The binder, an antibody Fv, covers a loop and parts of the two flanking helices on a bacterial putative Fis-like DNA-binding protein. The loop is rich in charged side chains, while the helices mix polar groups with methionine and tyrosine.

Target sequence: MKRSNELSDCVKRSLERYFKDMDGEKPTSIYEMVLKNIEKPMIETVLGKAAGNLSLASQMLGVTRNTLRKKMQQLRIKG

Starting binder: VH: QVQLQQSDAELVKPGASVKISCKASGYNFTNFNLHWAKQKPEQGLEWIGYIYVFRDETKYNEKFKGKATLTADKSSSTAYMQLNSLTSEDSAVYFCKRGAYSHWGQGTTLTVSS VL: DIQMTQSPASLSVSVGETVTITCRASENIKSELAWYQQKQGKSPQLLVYAASKLKDGVPSRFSGSGSGTQYSLKINSLQSEDFGSYYCQHSKNYPLTFGGGTRLEIK

Here is the predicted structure of the unmutated complex.
Amino acid sequence: MKRSNELSDCVKRSLERYFKDMDGEKPTSIYEMVLKNIEKPMIETVLGKAAGNLSLASQMLGVTRNTLRKKMQQLRIKG
Amino acid sequence: QVQLQQSDAELVKPGASVKISCKASGYNFTNFNLHWAKQKPEQGLEWIGYIYVFRDETKYNEKFKGKATLTADKSSSTAYMQLNSLTSEDSAVYFCKRGAYSHWGQGTTLTVSS
Amino acid sequence: DIQMTQSPASLSVSVGETVTITCRASENIKSELAWYQQKQGKSPQLLVYAASKLKDGVPSRFSGSGSGTQYSLKINSLQSEDFGSYYCQHSKNYPLTFGGGTRLEIK
Repeated sequence: MKRSNELSDCVKRSLERYFKDMDGEKPTSIYEMVLKNIEKPMIETVLGKAAGNLSLASQMLGVTRNTLRKKMQQLRIKG
Repeated sequence: QVQLQQSDAELVKPGASVKISCKASGYNFTNFNLHWAKQKPEQGLEWIGYIYVFRDETKYNEKFKGKATLTADKSSSTAYMQLNSLTSEDSAVYFCKRGAYSHWGQGTTLTVSS
Repeated sequence: DIQMTQSPASLSVSVGETVTITCRASENIKSELAWYQQKQGKSPQLLVYAASKLKDGVPSRFSGSGSGTQYSLKINSLQSEDFGSYYCQHSKNYPLTFGGGTRLEIK
């Protein structure tokens, strides 16, 4: 019996729907699109758990504080 | 559920500029090309170009370079097409659409009165 | 640019007849072709994409076929709501181009 991976299944379903919605038009940015769409809710959720503390959030995310700031700016997340 | 709501019909003088809007809802605005097309009475459809907000990318039909400028406002999920130096040849119905094929806006009639 | 030559330009037919509209591309478009129906005063509506795939909700009396440079839209047992204009469009490369249209009129 194969165990499902909830995050993996969500990505697969989302991409299958995206290809259907394209109606045959060829996508050009799937890799970056998936990363950005996942990164924003991930960072927002961890920031919430860290009560806005960037040092704690960066530690939880496993990235540098500088990297976290750059991603927040790129994703338009308010610190 | 996908909707593209275009701005109202315009009546303008030759030489003026106009900016037609296309407000998107019911889908992720940045993830799809938003195309524009022109339809003159008694003539077929012409593709103008697209804007792809995700990469801030535009592509134009060479015929419309210099005539049309495509922009978008991500925060309002609204695309814009500006048409410059209008002549009677620009009188047409203009459509926005999501993707190459489906989900067309209702059209915006532009009349350039000489 | 790929030119799309659509024929006939107009067609006068009766309800119940079978109609075929054709598009010829100036080069191989590898079945990257759509068909639209447009009622007077309305936006075009997708009927067929990828040359032969029916858009959900389109009646089965419509069918698309063809490959390479030659493509057709067939309407079996034409109904009163089918009158209007029809266009093909390729999406093989840019610019996207449309056929000149076919006006389908009641006889």

All structures and binding changes described here are computational predictions, not experimental observations. Residues are numbered sequentially along each chain, not by an antibody convention.

The first candidate carries heavy-chain G99H in CDR-H3, where the glycine only grazes target Glu25. As far as predicted binding goes, the replacement is detrimental. No reliable bound structure emerges, possibly because a rigid, polar ring fits poorly beside the target loop.

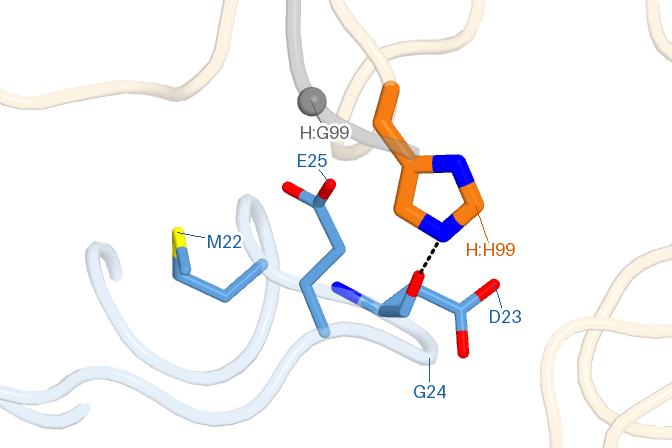
Heavy-chain G99H is shown with the old residue in gray, the new in orange, and target Met22, Asp23, Gly24 and Glu25 in blue. In every panel, a dashed line is a polar contact in that particular model; the description keeps to bonds found in a majority of the models.

Heavy-chain F54R replaces a CDR-H2 ring that lies against target Ser29, Glu32, Met33 and Lys36. Compared with the parent sequence, meaning the best design so far, the variant is at a predicted disadvantage. Its placement is uncertain, but arginine may bring positive charge too near target Lys36.

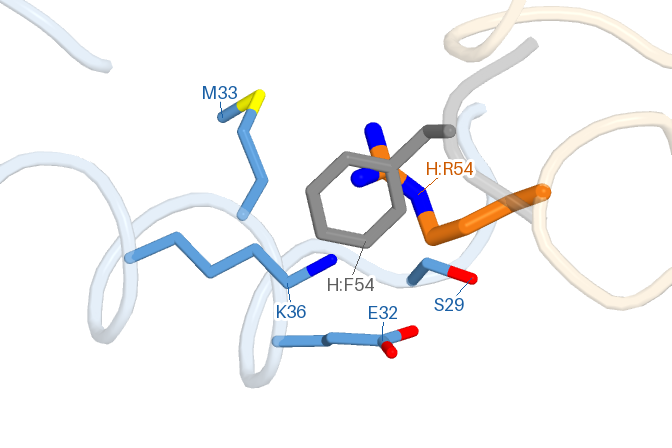
Heavy-chain F54R is shown with target Ser29, Glu32, Met33 and Lys36.

Heavy-chain Y101H alters a CDR-H3 tyrosine resting on target Asp23 and Gly24. Following this replacement, the complex shows improved computed binding, and the candidate becomes the parent sequence. Histidine keeps the Asp23 contact, and its smaller polar ring may better suit this acidic loop.

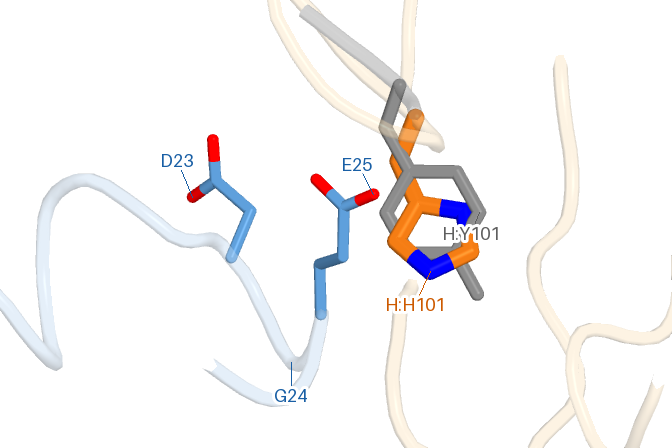
Heavy-chain Y101H is shown with target Asp23, Gly24 and Glu25.

The next candidate combines heavy-chain N31Y and R55Q. In CDR-H1, Asn31 touches target Met33 and hydrogen-bonds through its backbone to Tyr18; in CDR-H2, Arg55 hydrogen-bonds to target Ser29 and forms a salt bridge with Glu32. For predicted binding, the pair is neutral and is not retained. Tyrosine adds a hydrogen bond to target Asn37, while glutamine loses the Ser29 bond and trades the salt bridge for a hydrogen bond, so gains and losses may cancel.

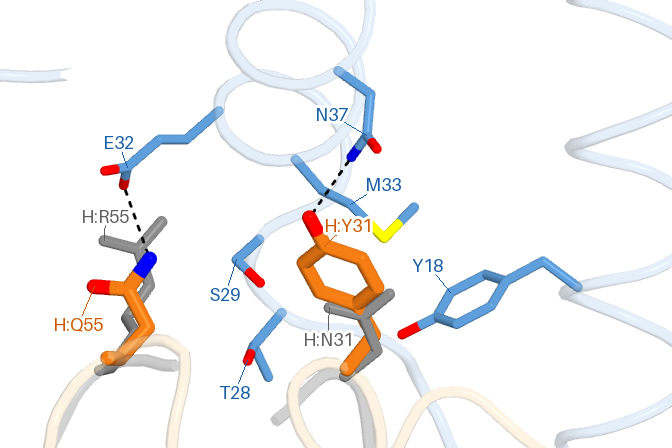
Heavy-chain N31Y and R55Q are shown with target Tyr18, Ser29, Glu32, Met33 and Asn37.

Heavy-chain R55N and R98H replace that same CDR-H2 arginine and a CDR-H3 arginine bonded to the backbone of target Asp21. The predicted advantage goes to the parent sequence. Both shorter side chains scarcely reach their former partners, which may explain the loss, although their effects cannot be separated.

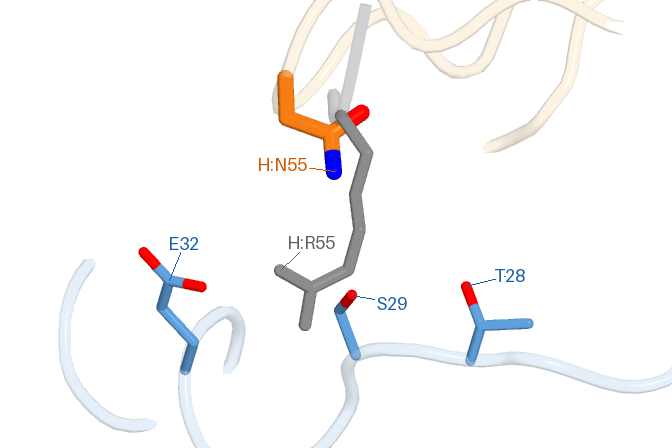
Heavy-chain R55N is shown with target Thr28, Ser29 and Glu32.

Heavy-chain F54S removes the ring that contacts target Ser29, Glu32, Met33 and Lys36. After this replacement, modelled binding is severely impaired. No dependable docking is found, and serine presumably cannot make up for the lost packing in this sequence context.

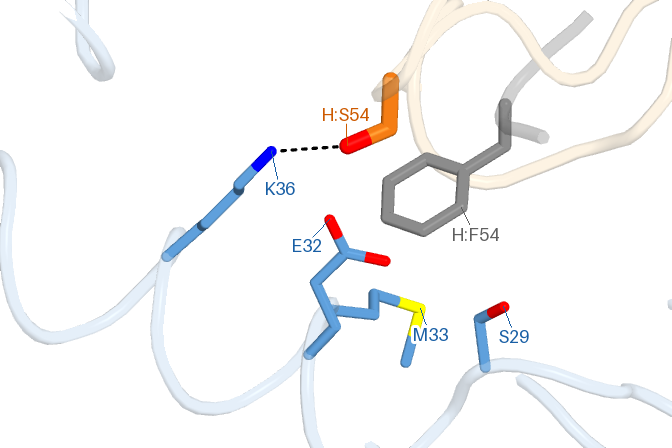
Heavy-chain F54S is shown with target Ser29, Glu32, Met33 and Lys36.

Heavy-chain A100K lengthens a CDR-H3 alanine that touches target Glu25 and bonds to it through the binder backbone. The predicted effect on binding is detrimental. Lysine keeps both contacts but gains no salt bridge, and heavy-chain His35 loses its hydrogen bond to Glu25, suggesting that the long side chain disturbs the local fit.

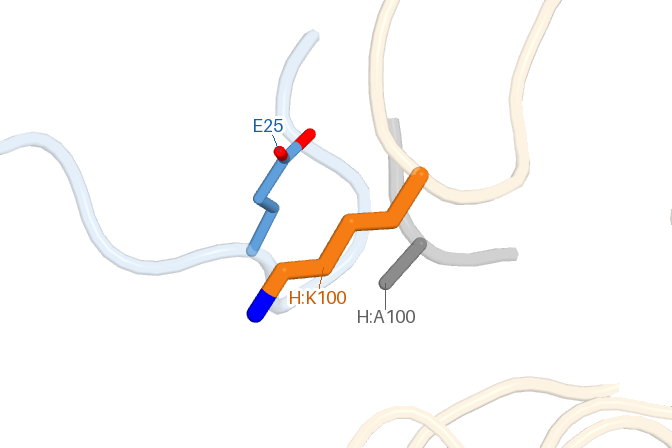
Heavy-chain A100K is shown with target Glu25.

Heavy-chain F54S and A100G together remove the ring lying along the target helix and the methyl group beside target Glu25. Against the parent sequence, the variant has a large predicted advantage, and both replacements are carried forward.

Serine hydrogen-bonds to target Glu32 and touches Lys36, while glycine keeps the backbone bond to Glu25. Heavy-chain Thr30 gains a hydrogen bond to target Lys36, and heavy-chain Asn31 to both Lys36 and Asn37, although heavy-chain Asn33 releases Glu25. Since F54S alone is strongly unfavorable, glycine may let the binder settle into a position where serine becomes useful. A100G is untested by itself.

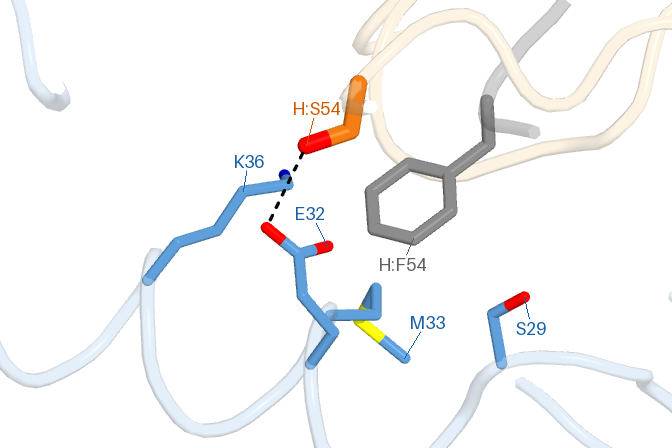
Heavy-chain F54S is shown with target Ser29, Glu32, Met33 and Lys36.

Light-chain Y49M changes a framework tyrosine lying against target Asp23. Following the replacement, the complex shows greatly impaired predicted binding. Methionine still touches Asp23, but heavy-chain Thr30 and Asn31 lose their bonds to target Lys36. The rigid ring may help orient the whole Fv.

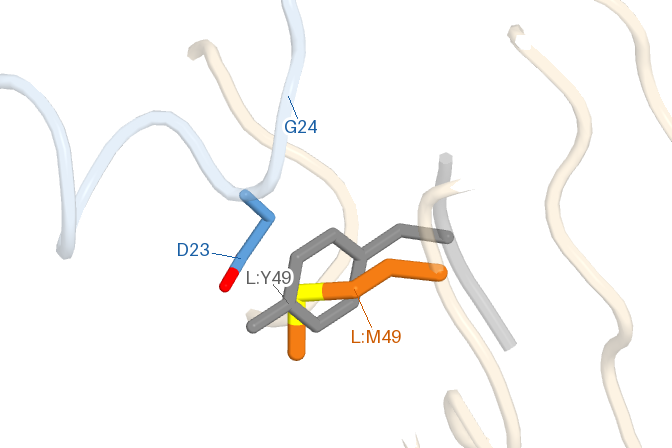
Light-chain Y49M is shown with target Asp23 and Gly24.

Heavy-chain F32P replaces the CDR-H1 ring nestled against target Tyr18 and Met22. In terms of computed binding, it is highly detrimental. The binder cannot be placed with confidence; proline probably sacrifices hydrophobic contact and may distort the loop.

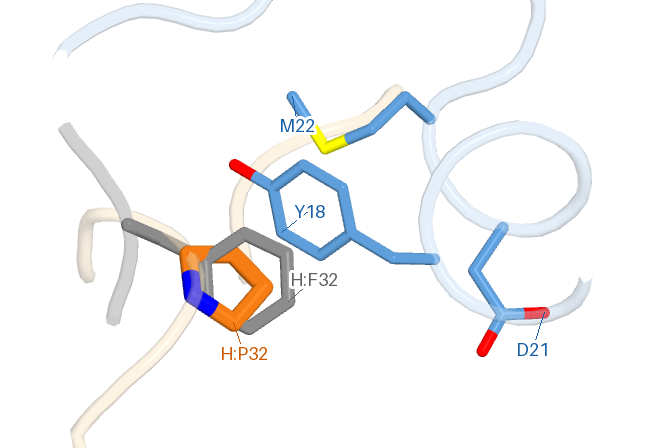
Heavy-chain F32P is shown with target Tyr18, Asp21 and Met22.

Heavy-chain G99R adds a charged side chain where glycine now brushes target Met22 and Glu25. The binding prediction favors the parent sequence. Arginine contacts target Met22, forms a salt bridge with Glu25 and bonds to the Lys26 backbone, but CDR-H1 loses hydrogen bonds to target Lys36 and Thr28. Accommodating it may cost more than its contacts return.

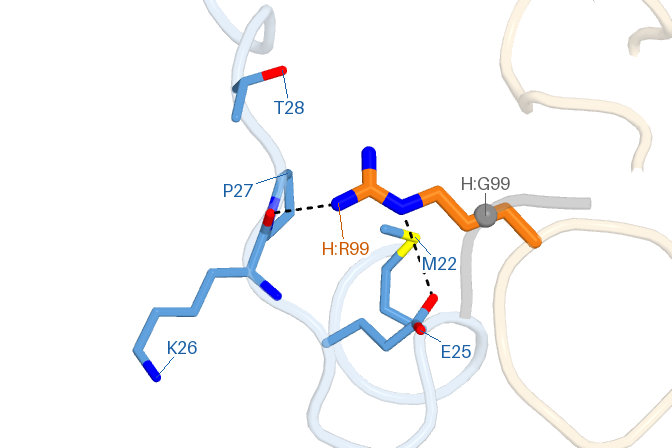
Heavy-chain G99R is shown with target Met22, Glu25, Lys26, Pro27 and Thr28.

Heavy-chain N31M removes an amide at the position now hydrogen-bonded to target Lys36 and Asn37. With this replacement, modelled binding falls sharply. Methionine lies against target Tyr18 and Met33 but forfeits both bonds, suggesting that nonpolar contact is a poor substitute here.

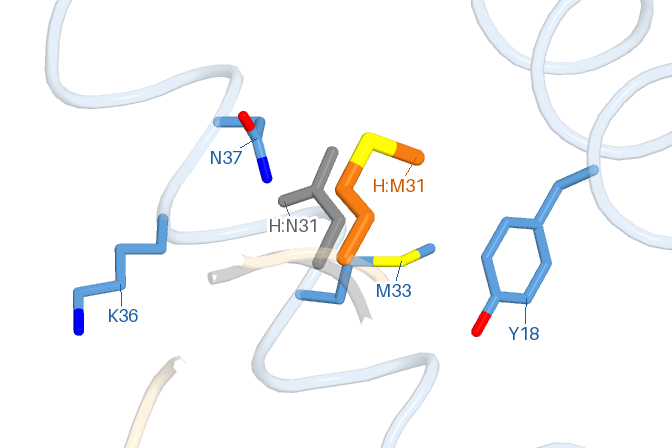
Heavy-chain N31M is shown with target Tyr18, Met33, Lys36 and Asn37.

Heavy-chain S54L and H101Y replace the serine bonded to target Glu32 and the histidine now touching target Asp23 and Glu25. As far as predicted binding goes, the combination is detrimental. Tyrosine preserves the histidine's contacts, whereas leucine meets target Met33 and Lys36 without bonding to Glu32. CDR-H1 also loses bonds to target Lys36 and Thr28. These polar losses may be responsible, but neither replacement is isolated.

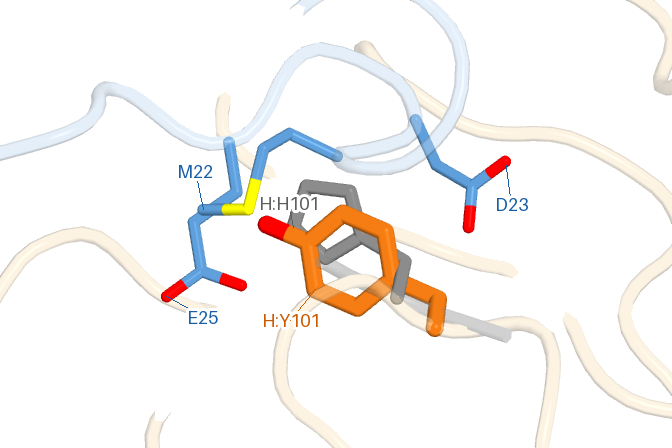
Heavy-chain H101Y is shown with target Met22, Asp23 and Glu25.

Heavy-chain Y50L and light-chain S91L alter a CDR-H2 tyrosine touching target Thr28 and a CDR-L3 serine whose backbone bonds to target Lys26. The parent sequence holds the computed advantage. Neither leucine keeps a persistent target contact, and either loss could account for the result.

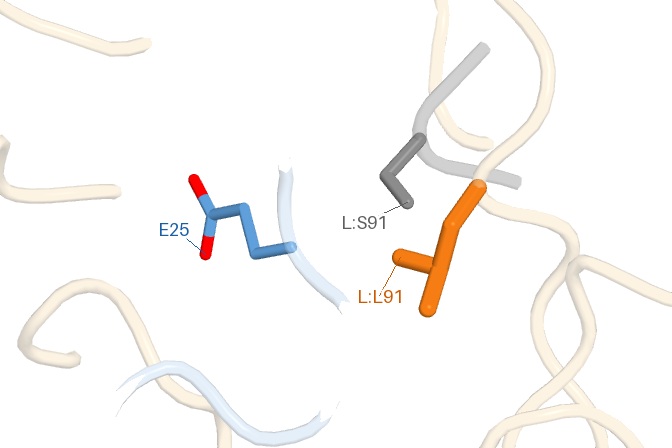
Light-chain S91L is shown with target Glu25.

Heavy-chain G99I puts a branched hydrocarbon where glycine hardly reaches target Met22 and Glu25. Following this replacement, the complex shows improved predicted binding, and the change is kept. Isoleucine rests against both residues, and the CDR-H1 hydrogen bonds survive. It appears to fill available space without the disruption that accompanies arginine.

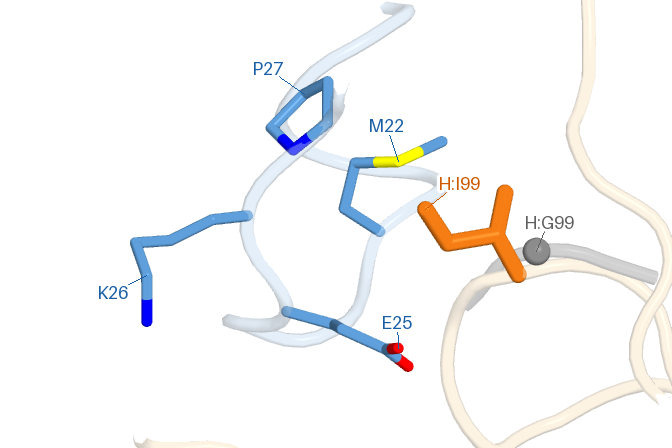
Heavy-chain G99I is shown with target Met22, Glu25, Lys26 and Pro27.

The best design overall carries heavy-chain F54S, G99I, A100G and Y101H. It is predicted to bind far better than the starting Fv, with a confidently modelled interface.

Final binder: VH: QVQLQQSDAELVKPGASVKISCKASGYNFTNFNLHWAKQKPEQGLEWIGYIYVSRDETKYNEKFKGKATLTADKSSSTAYMQLNSLTSEDSAVYFCKRIGHSHWGQGTTLTVSS VL: DIQMTQSPASLSVSVGETVTITCRASENIKSELAWYQQKQGKSPQLLVYAASKLKDGVPSRFSGSGSGTQYSLKINSLQSEDFGSYYCQHSKNYPLTFGGGTRLEIK

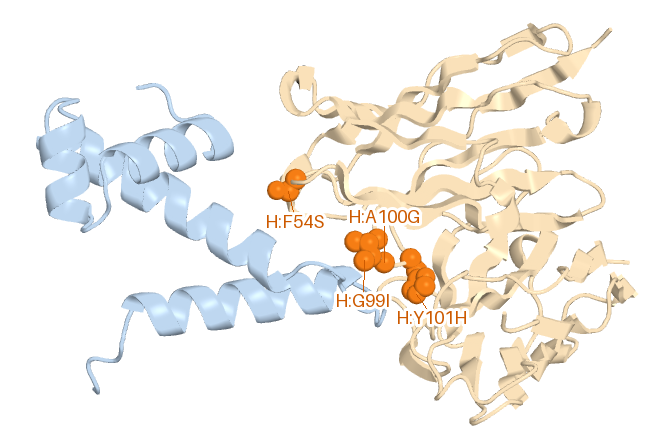
The whole final complex is shown with the target in pale blue, the binder in pale orange, and side chains that differ from the start as orange spheres.

Along the target loop, the predictions favor a heavy-chain CDR-H3 with a branched nonpolar residue at 99 against target Met22 and Glu25, glycine at 100, and histidine at 101 beside target Asp23. Along the following helix, they favor hydrogen-bonding side chains at heavy-chain 31 and 54 for target Glu32, Lys36 and Asn37, with serine at 54 favored only alongside heavy-chain Gly100. Aromatic rings are preferred at heavy-chain 32 and light-chain 49. Modelled salt bridges complete the interface, linking heavy-chain Lys97 and Arg98 to target Glu25 and Asp21, and light-chain Glu32 and Lys55 to target Lys26 and Asp23.

Despite the nearby acidic residues, the predictions argue against adding positive charge at heavy-chain 54, 99 or 100. They also disfavor shortening heavy-chain Arg55 and Arg98 together, placing proline at heavy-chain 32, and gaining local contacts at the expense of the hydrogen bonds from CDR-H1 to target Lys36.